# Fitting a minibinder to a phosphomevalonate dehydratase small subunit-like protein

The surface covered by the binder was made of helices, flanked by a short stretch of strand and by loops, and it mixed nonpolar side chains with polar and charged ones. It belonged to a phosphomevalonate dehydratase small subunit-like domain-containing protein from the Terrabacteria group.

Target sequence, possibly one domain of the protein: MKKVILHGRKVVGGCSEGEALVTRDTISGWGGIDAMTGTITERRHELRGQSFKDRVLVFPGAKGSSGTSMVFHTTRLVGSAPRALIYNDMTTKAALSSVLLHVPTVTELDRDPLEVIKTGDWVKVDADNGTVEVTRK

Starting binder, 86 residues: MKVSEALKTLDVEALKEKYGDNEPLKILVEALEELIEFAEDNEEEAEEFFDEVIELLDELEEEVEDNEDVKEFKELLEEVADAAFN

In silico complex, binder last:
């Protein structure tokens, strides 16, 4: 069983782990997420119909208004939130979403997480140390 | 003054009690420690991040009846921004 370790920048501290859900599409909260189930609903999104609940969500970044962060926070309130976030570049919209979601988040990794991590991999996020440990499923 | 230092002047426990009945504000107040930590680690992005928080409060102000608490909290954060950036 081979492990790969990526290093990046902390956005929100803490440690968490889970199965990865990976997408190359950006995520919008308004009209793009069913907060009750943590399901991506945007019609043209490659993960349409899939839920990020209890997974490590890996994506390029968030789009839409600052209100996207409130939709992500609602997923926390109802128990449909991801366990951790990993995204390529820190933008303030993505960062605000991570803060209000209150889950471990790492960004600006030394290798492209969208190429290294595959959906179904086991991913351990240690945001306090800025590390992402990937175990191939 | 750094944004993180200006934000630390806020009495988070008092704000939790004051705004605890306003669900959107409760969320932001409960997250203030993470907001401060973000600003400490990301001071170059802090002004833009602060603008996103203000934009969120503007959206809430438009969506919520009896939004005086949202307006009050926004004005408080704008005073913090003035202390940090001017």
């Amino acid at each position: 069983m081979k492990k790969v370790i990526l290093h990046g920048r902390k956005v929100v501290g803490g440690c968490s782990e889970g199965e990865a859900l990976v997408t190359r599409d950006t995520i919008s909260g308004w009209g793009g997420i069913d907060a009750m189930t943590g399901t991506i609903t945007e019609r043209r999104h490659e993960l349409r119909g899939q839920s990020f609940k209890d997974r490590v969500l890996v994506f390029p970044g968030a789009k839409g208004s600052s209100g996207t962060s409130m939709v992500f926070h609602t997923t926390r309130l109802v128990g449909s939130a991801p366990r951790a976030l990993i995204y390529n570049d820190m933008t303030t919209k993505a960062a605000l979403s991570s803060v209000l979601l209150h889950v471990p988040t790492v960004t600006e990794l030394d290798r492209d997480p969208l190429e290294v991590i595959k959906t179904g991999d086991w991913v351990k996020v240690d945001a306090d140390n800025g590390t992402v440990e990937v175990t191939r499923k | 003054m750094k944004v993180s230092e200006a934000l630390k002047t806020l009495d988070v426990e008092a704000l939790k009690e004051k705004y605890g009945d306003n669900e959107p504000l409760k969320i932001l107040v409960e997250a203030l420690e993470e907001l401060i930590e973000f600003a400490e680690d990301n001071e170059e992005e802090a002004e833009e991040f602060f603008d996103e928080v203000i934009e969120l409060l503007d959206e809430l102000e438009e969506e919520v009846e009896d939004n005086e608490d949202v307006k009050e909290f926004k004005e408080l954060l704008e005073e913090v921004a003035d202390a940090a950036f001017n």

All structures and changes in binding were computed, and none was measured. Each step edited the working design, meaning the best binder so far, and was compared with it. The starting binder could not be placed reliably on the target.

## Binder helices 3 and 4

Step 1 changed Glu34 to Phe in helix 3, and the variant was predicted to bind on par with the working design. An aromatic ring replaced a negative charge, but neither version found a dependable position on the target, so there were no contacts to compare. The edit was not kept.

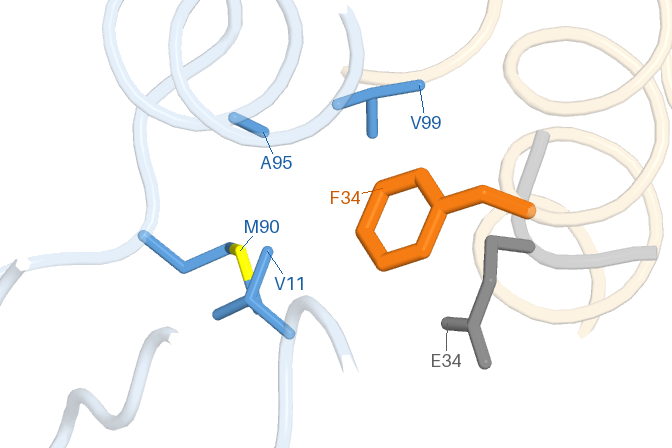
Glu34 to Phe near target Val11, Met90, Ala95 and Val99, with the old binder laid onto the new pose, the old side chain gray, the new one orange and target residues blue. These views use one predicted model apiece and draw its polar contacts as dashes; the discussion ignores those that don't recur across predictions.

Step 2, Ala31 to Trp in helix 3 with Glu59 to Thr in helix 4, was of interest because it impaired predicted binding. The first edit added much bulk and the second removed a charge. With the placement still uncertain, neither could be blamed, and both were dropped.

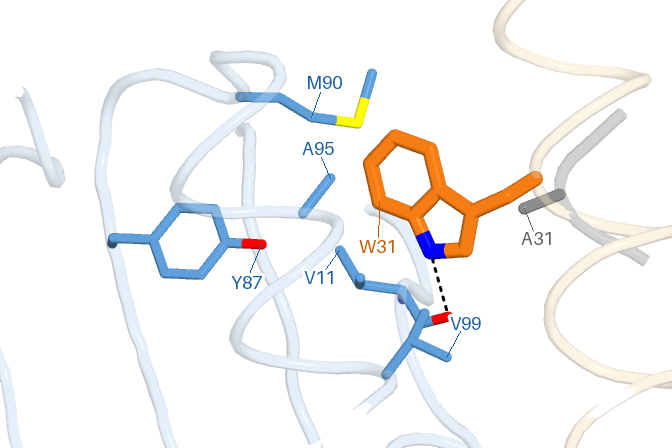
Ala31 to Trp near target Val11, Tyr87, Met90, Ala95 and Val99, with the old binder laid onto the new pose.

Step 3 combined Ala31 to Tyr with Leu56 to Asn in helix 4, and computed binding seemed weaker than for the working design. Asn is more polar than Leu and less suited to a helix, which may have mattered, but there was no trustworthy interface to inspect. The pair was discarded.

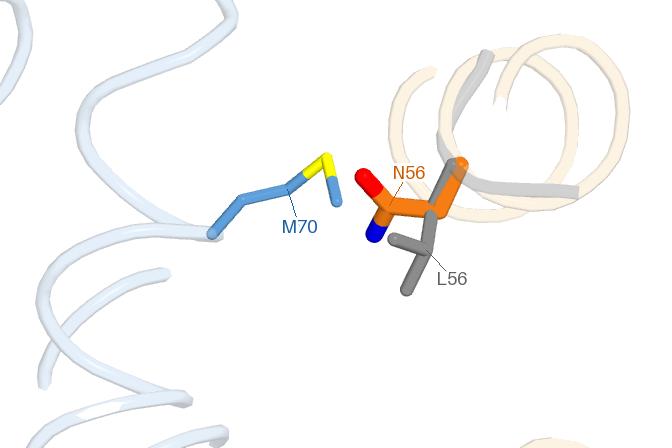
Leu56 to Asn near target Met70, with the old binder laid onto the new pose.

Step 4 changed Glu52 to Met and Val53 to Trp, a variant expected to bind more weakly. This greasier stretch of helix 4 still did not settle on the target, leaving the loss unexplained. The starting sequence remained the working design.

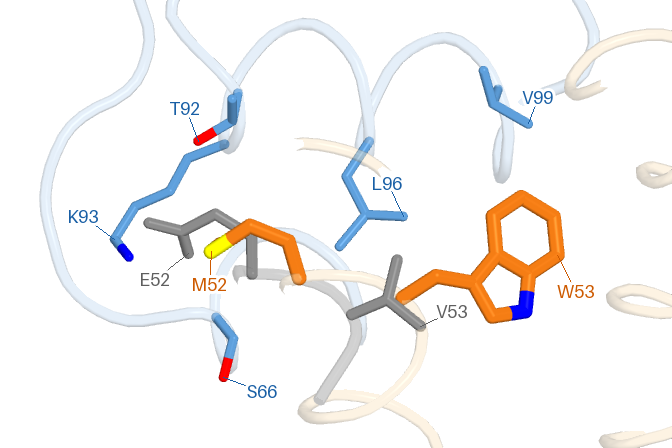
Glu52 to Met and Val53 to Trp near target Ser66, Thr92, Lys93, Leu96 and Val99.

Step 5, Ala31 to Thr with Phe49 to Leu, deserved attention because it improved predicted binding. The binder now took up a well-defined position. Its Thr31 rested against target Val99 and Leu100, while Leu49, in helix 4, lay against target Thr92, Ala95, Leu96 and Val99. Side chains of moderate size plausibly let both helices approach this largely nonpolar patch, although neither edit was tested alone. This became the working design.

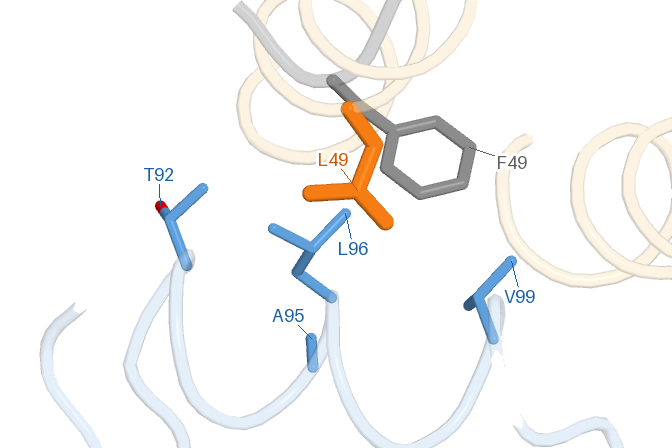
Phe49 to Leu beside target Thr92, Ala95, Leu96 and Val99, with the old binder laid onto the new pose.

## The rim of the site

Step 6 changed Ile27 to Lys in helix 3, and predicted binding strength was lower. Ile27 had lain against target His73, Arg76 and Leu77. Lys kept the latter two and made a hydrogen bond to Arg76 involving the backbone, but it also brought a positive charge close to that arginine. Binder Thr31 gained a hydrogen bond to Arg76, while binder Glu23, Phe38 and Leu60 lost contact with target Leu77, Val99 and His73, respectively. In this setting, lost packing and repulsion may have outweighed the new bonds. The variant was set aside.

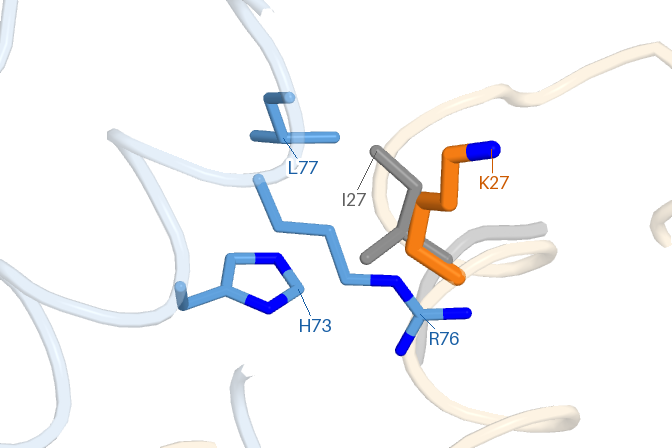
Ile27 to Lys beside target His73, Arg76 and Leu77.

Step 7 paired Glu34 to Trp with Glu45 to Asp in helix 4, and the variant was expected to bind less well. Glu34 had touched target Val12, Val99 and His102 and hydrogen-bonded to the histidine. Trp kept Val99 but otherwise turned to target Val11, bonding to its backbone. Asp45 formed a salt bridge with target Arg9, where Glu45 had only grazed target Thr92. Other polar contacts appeared, but binder Ile27 and Thr31 lost packing, suggesting that helix 3 had shifted. Neither edit was retained.

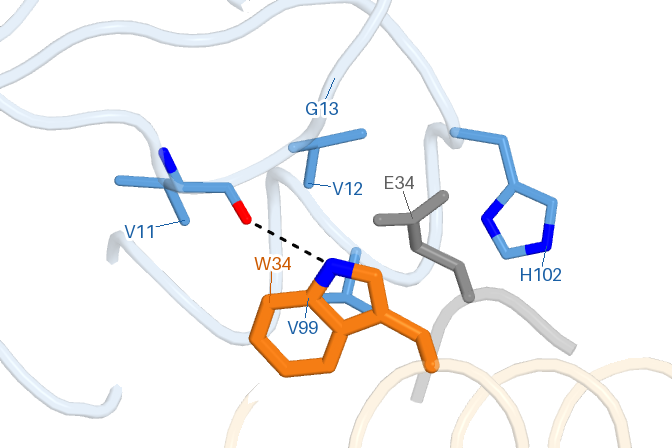
Glu34 to Trp among target Val11, Val12, Val99 and His102.

## Polar side chains in and before helix 4

Step 8, Asn42 to Asp with Glu59 to Trp, was notable because it greatly impaired predicted binding. Asn42, in the binder loop before helix 4, had hydrogen-bonded to target Arg9, and Glu59 had rested on target Met70. The variant could no longer be placed reliably. Asp would ordinarily suit an arginine, so the bulky Trp was the likelier suspect, but this was only an inference. Both edits were dropped.

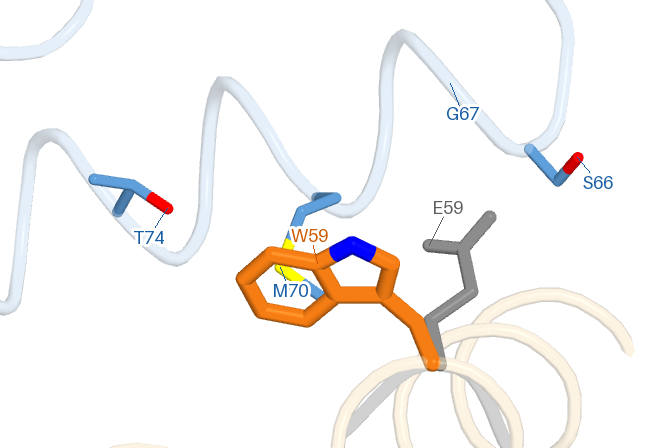
Glu59 to Trp near target Ser66, Gly67, Met70 and Thr74, with the variant laid onto the earlier design's pose.

Step 9 changed Glu48 to Ala and Glu52 to Arg, and computed binding seemed far weaker. Glu48 had leaned on target Thr92. Glu52 had made a salt bridge with target Lys93, hydrogen-bonded to target Ser69 and touched target Leu96. Trimming one side chain and reversing the other's charge beside a lysine plausibly explained why the binder lost its defined position. The pair was rejected.

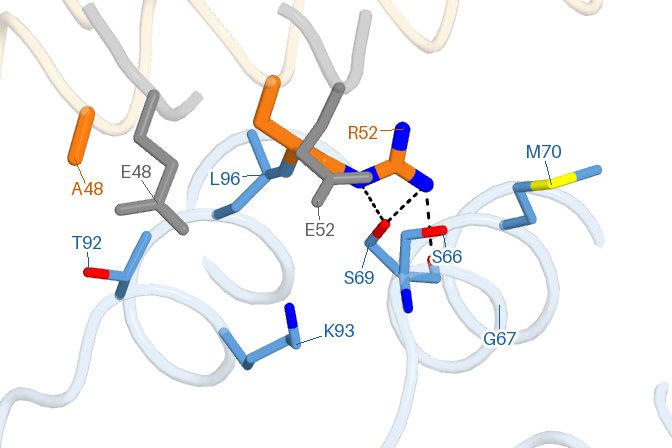
Glu52 to Arg and Glu48 to Ala near target Ser69, Thr92, Lys93 and Leu96.

## Helix 3 along target Arg76 and His102

Step 10 combined Ile27 to Lys with Glu34 to Asp, and the variant was predicted to bind far more strongly. Lys27 touched target Arg76 and made the backbone hydrogen bond, giving up the contacts of Ile with His73 and Leu77. Asp34 kept the partners of Glu34, including the hydrogen bond to target His102. Binder Leu28 reached target His73, Glu30 reached His102 and Thr31 bonded to Arg76, although binder Glu23 and Phe38 again lost packing.

Only Asp34 separated this variant from that of step 6, so it made the difference when Lys27 was present. Perhaps the shorter acid let helix 3 sit closer while preserving the same bond. Both edits were carried forward.

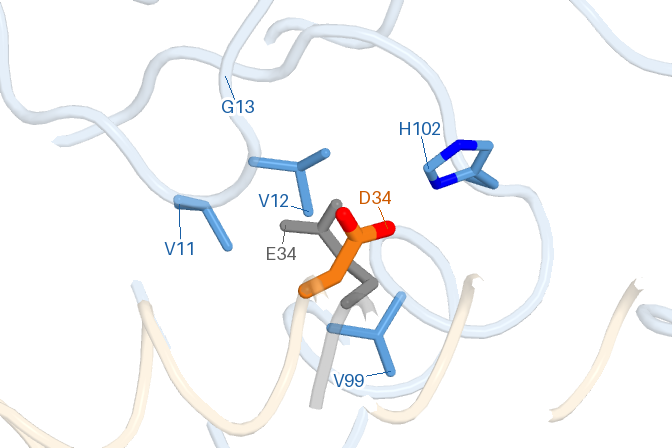
Glu34 to Asp among target Val11, Val12, Val99 and His102.

Step 11, Lys27 to Thr with Asp34 to Thr, merited a look because it weakened predicted binding. Thr27 touched target His73, Arg76 and Leu77 but lacked the backbone hydrogen bond, while Thr34 kept the contacts of Asp34. Binder Thr31 lost a hydrogen bond to the backbone of target Val99, and binder Pro24 and Glu30 lost packing. The helix may have been seated less well, and the working design stayed unchanged.

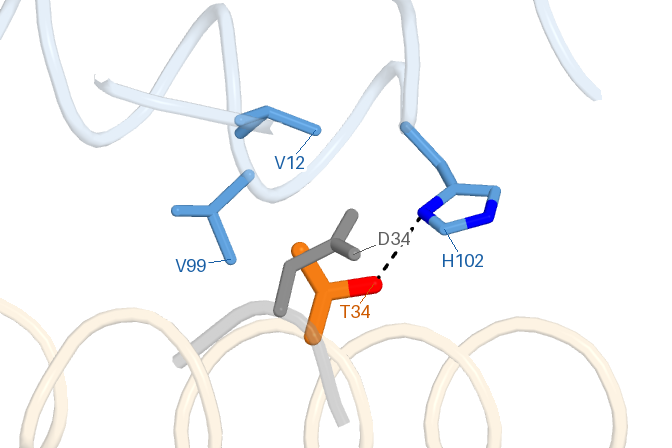
Asp34 to Thr beside target Val12, Val99 and His102.

Step 12 changed Lys27 to Trp and Glu59 to Thr, and predicted binding strength fell sharply. Lys27 had engaged target Arg76 and Glu59 had touched target Met70, but the variant had no dependable placement. Crowding by the large ring or the shorter reach of Thr could have been responsible. Neither edit was kept.

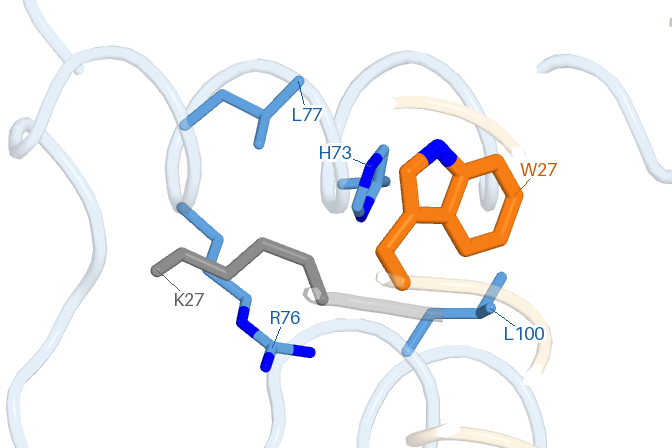
Lys27 to Trp near target His73, Arg76, Leu77 and Leu100.

## Helix 4 along target Lys93 and Met70

Step 13 changed Glu52 to Asp, a variant expected to bind more strongly than the working design. Like Glu, Asp formed a salt bridge with target Lys93 and touched target Leu96. Binder Glu30 gained contact with target Arg76, while Thr31 lost its hydrogen bond to it. These contacts did not clearly explain the gain, though a shorter side chain gives up less freedom when held in a salt bridge. Asp52 joined the working design.

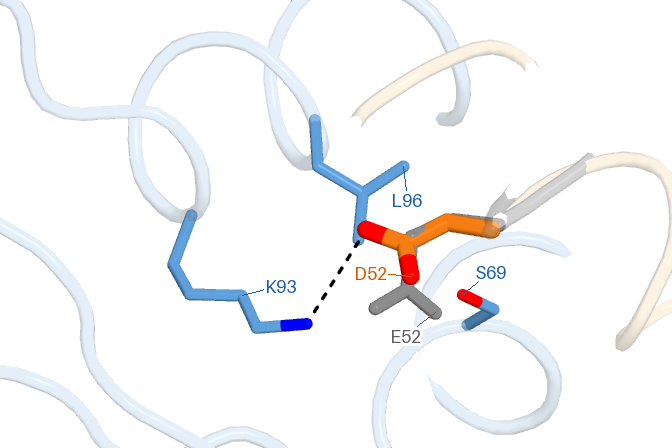
Glu52 to Asp beside target Ser69, Lys93 and Leu96.

Step 14, Glu23 to Lys with Leu60 to Pro, was instructive because it severely impaired predicted binding. Glu23, in helix 3, had only brushed target Leu77, whereas Leu60 had lain against target Met70. The variant lost its defined position. Proline cannot donate a backbone hydrogen bond and may have distorted helix 4, although the charge reversal could also have contributed. Both edits were discarded.

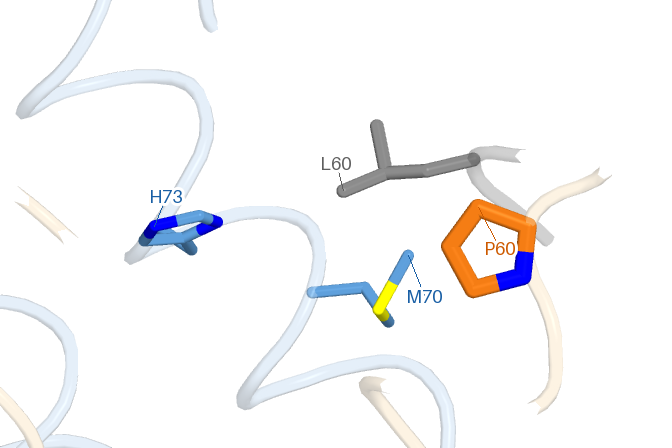
Leu60 to Pro near target Met70 and His73.

Step 15 combined Ile54 to Gln with Leu56 to Phe, and computed binding seemed stronger. Position 54 had no lasting target contact before or after. Phe56 kept the contacts of Leu with target Ser69, Met70 and His73 and also reached target Leu100, suggesting that the ring filled this space better. Binder Asp41 and Glu45 gained salt bridges with target Lys10 and Arg9, respectively. Binder Thr31 regained its bond to target Arg76, and the charge of Lys27 no longer sat close to that arginine, though binder Pro24 and Leu28 lost packing. The edits were carried forward together, their separate shares unknown.

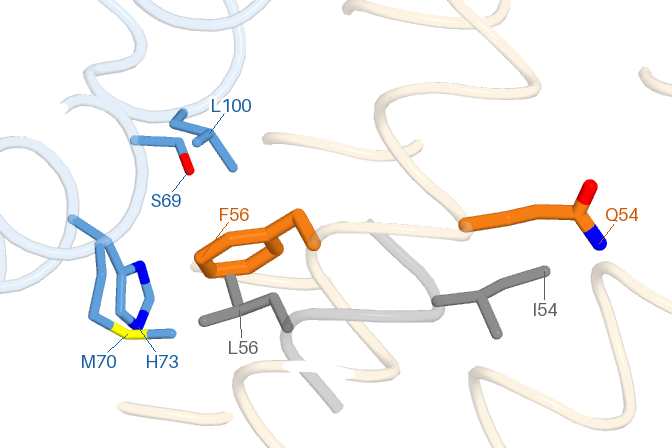
Leu56 to Phe and Ile54 to Gln, with target Ser69, Met70, His73 and Leu100.

## Behind and along the contact face

Step 16 changed Leu7 to Phe in helix 1, and the variant was predicted to bind far more weakly. Neither side chain made a lasting contact with the target, yet binder Glu55 lost its salt bridge with target Lys93. The contacts hardly explained so large a drop, and the ring may have disturbed the binder's own packing. Leu7 stayed.

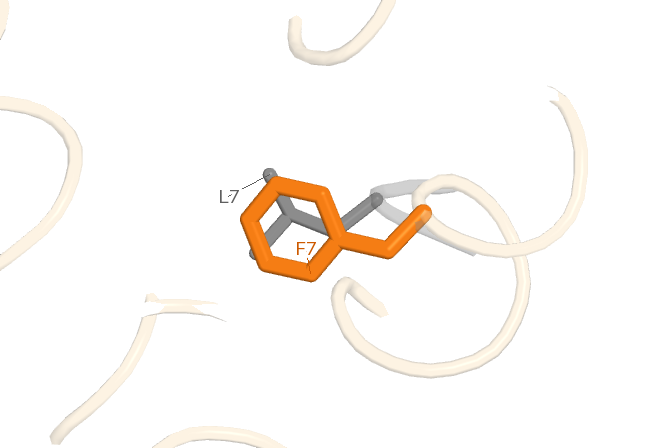
Leu7 to Phe, with no target residue close enough to be drawn.

Step 17, Leu28 to Tyr with Leu35 to Ile in helix 3, was worth examining because it greatly reduced predicted binding. Leu28 had grazed target His73, and Tyr only added a glancing touch of target Leu100. Ile35 met target Val99 more fully than Leu had, and binder Leu49 and Glu59 gained packing. However, the salt bridges from binder Asp41 to target Lys10 and from Glu55 to Lys93 vanished, as did a hydrogen bond from binder Asp52 to target Thr92. The extra packing apparently did not repay these losses, and the pair was dropped.

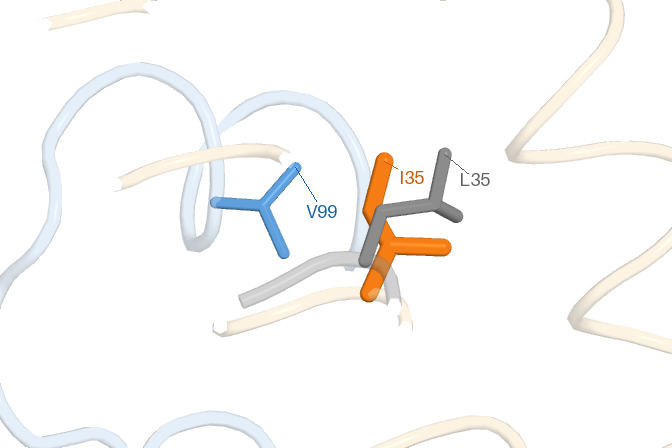
Leu35 to Ile beside target Val99.

Step 18 changed Glu59 to Asp, and predicted binding strength was about level with the working design. Glu59 had rested against target Ser66, while the shorter Asp just skimmed Ser66 and Met70. This contact seemed to matter little as long as the side chain stayed acidic. Glu59 was retained.

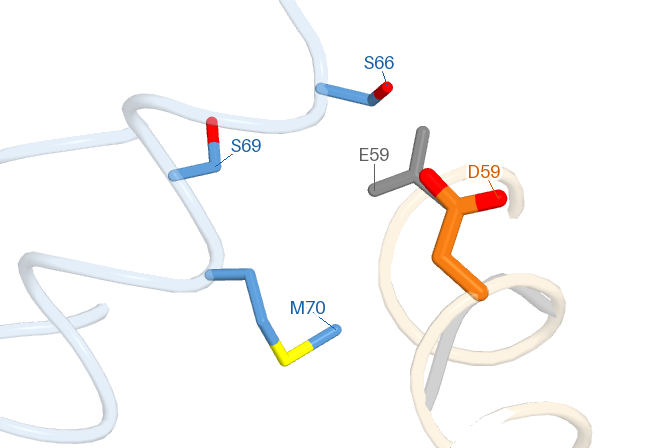
Glu59 to Asp near target Ser66, Ser69 and Met70.

Step 19 paired Asp34 to Asn with Glu63 to Gln in helix 4, a variant expected to bind far less well. Each edit turned an acid into an amide, and Gln63 still touched target Met70. Asn34 kept the packing of Asp but hydrogen-bonded to the backbone of target Val99 instead of to His102, while binder Thr31 lost its own bond to that backbone. Asn, which can donate a hydrogen bond, may have displaced Thr31, though the lost charges could also have mattered. Neither edit was kept.

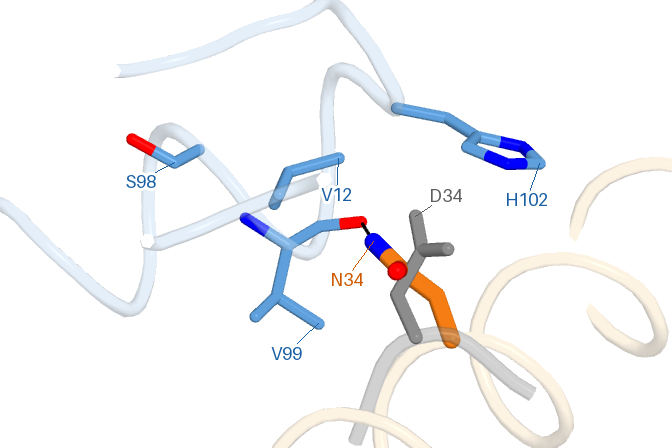
Asp34 to Asn among target Val12, Ser98, Val99 and His102.

## The whole interface

The best design came from step 15. It carried Lys27, Thr31, Asp34, Leu49, Asp52, Gln54 and Phe56, had a confidently modelled interface, and was predicted to bind far better than the starting sequence.

Final binder: MKVSEALKTLDVEALKEKYGDNEPLKKLVETLEDLIEFAEDNEEEAEELFDDVQEFLDELEEEVEDNEDVKEFKELLEEVADAAFN

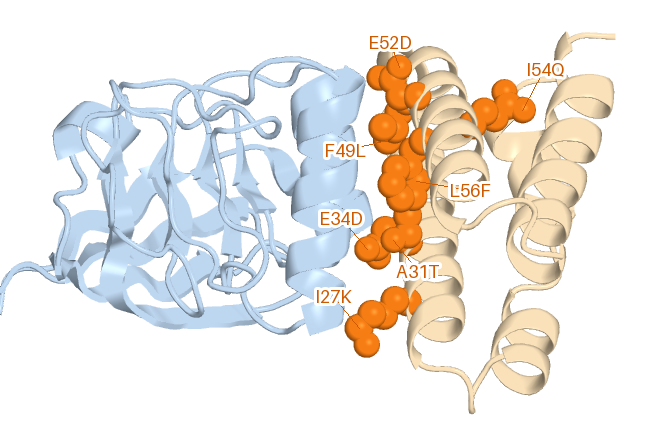
The final complex, with the target pale blue, the binder pale orange and side chains that differ from the start as orange spheres.

At the target's nonpolar centre, the predictions favored a small Thr at binder position 31, touching Val99 and Leu100 and hydrogen-bonding to Arg76 and the Val99 backbone. They favored Leu49 against target Ala95 and Leu96, and Phe56 across target Ser69, Met70, His73 and Leu100. Binder Phe38 covered target Val11, Met90 and Ala95, and Leu60 covered Met70.

Around that centre, the predictions favored short acids: binder Asp34 at target His102, accompanied by Lys27 beside Arg76, and binder Asp52 at target Lys93 and Thr92. Further salt bridges joined binder Glu30 to target Arg76, Glu37 and Asp41 to Lys10, Glu45 to Arg9, and Glu55 to Lys93.

The predictions argued against Phe at binder position 7. With less certainty, since these edits came in pairs, they also disfavored large aromatics at binder positions 27, 28, 31 and 59, Trp, Thr or Asn at 34, a positive charge at 52, and proline within helix 4.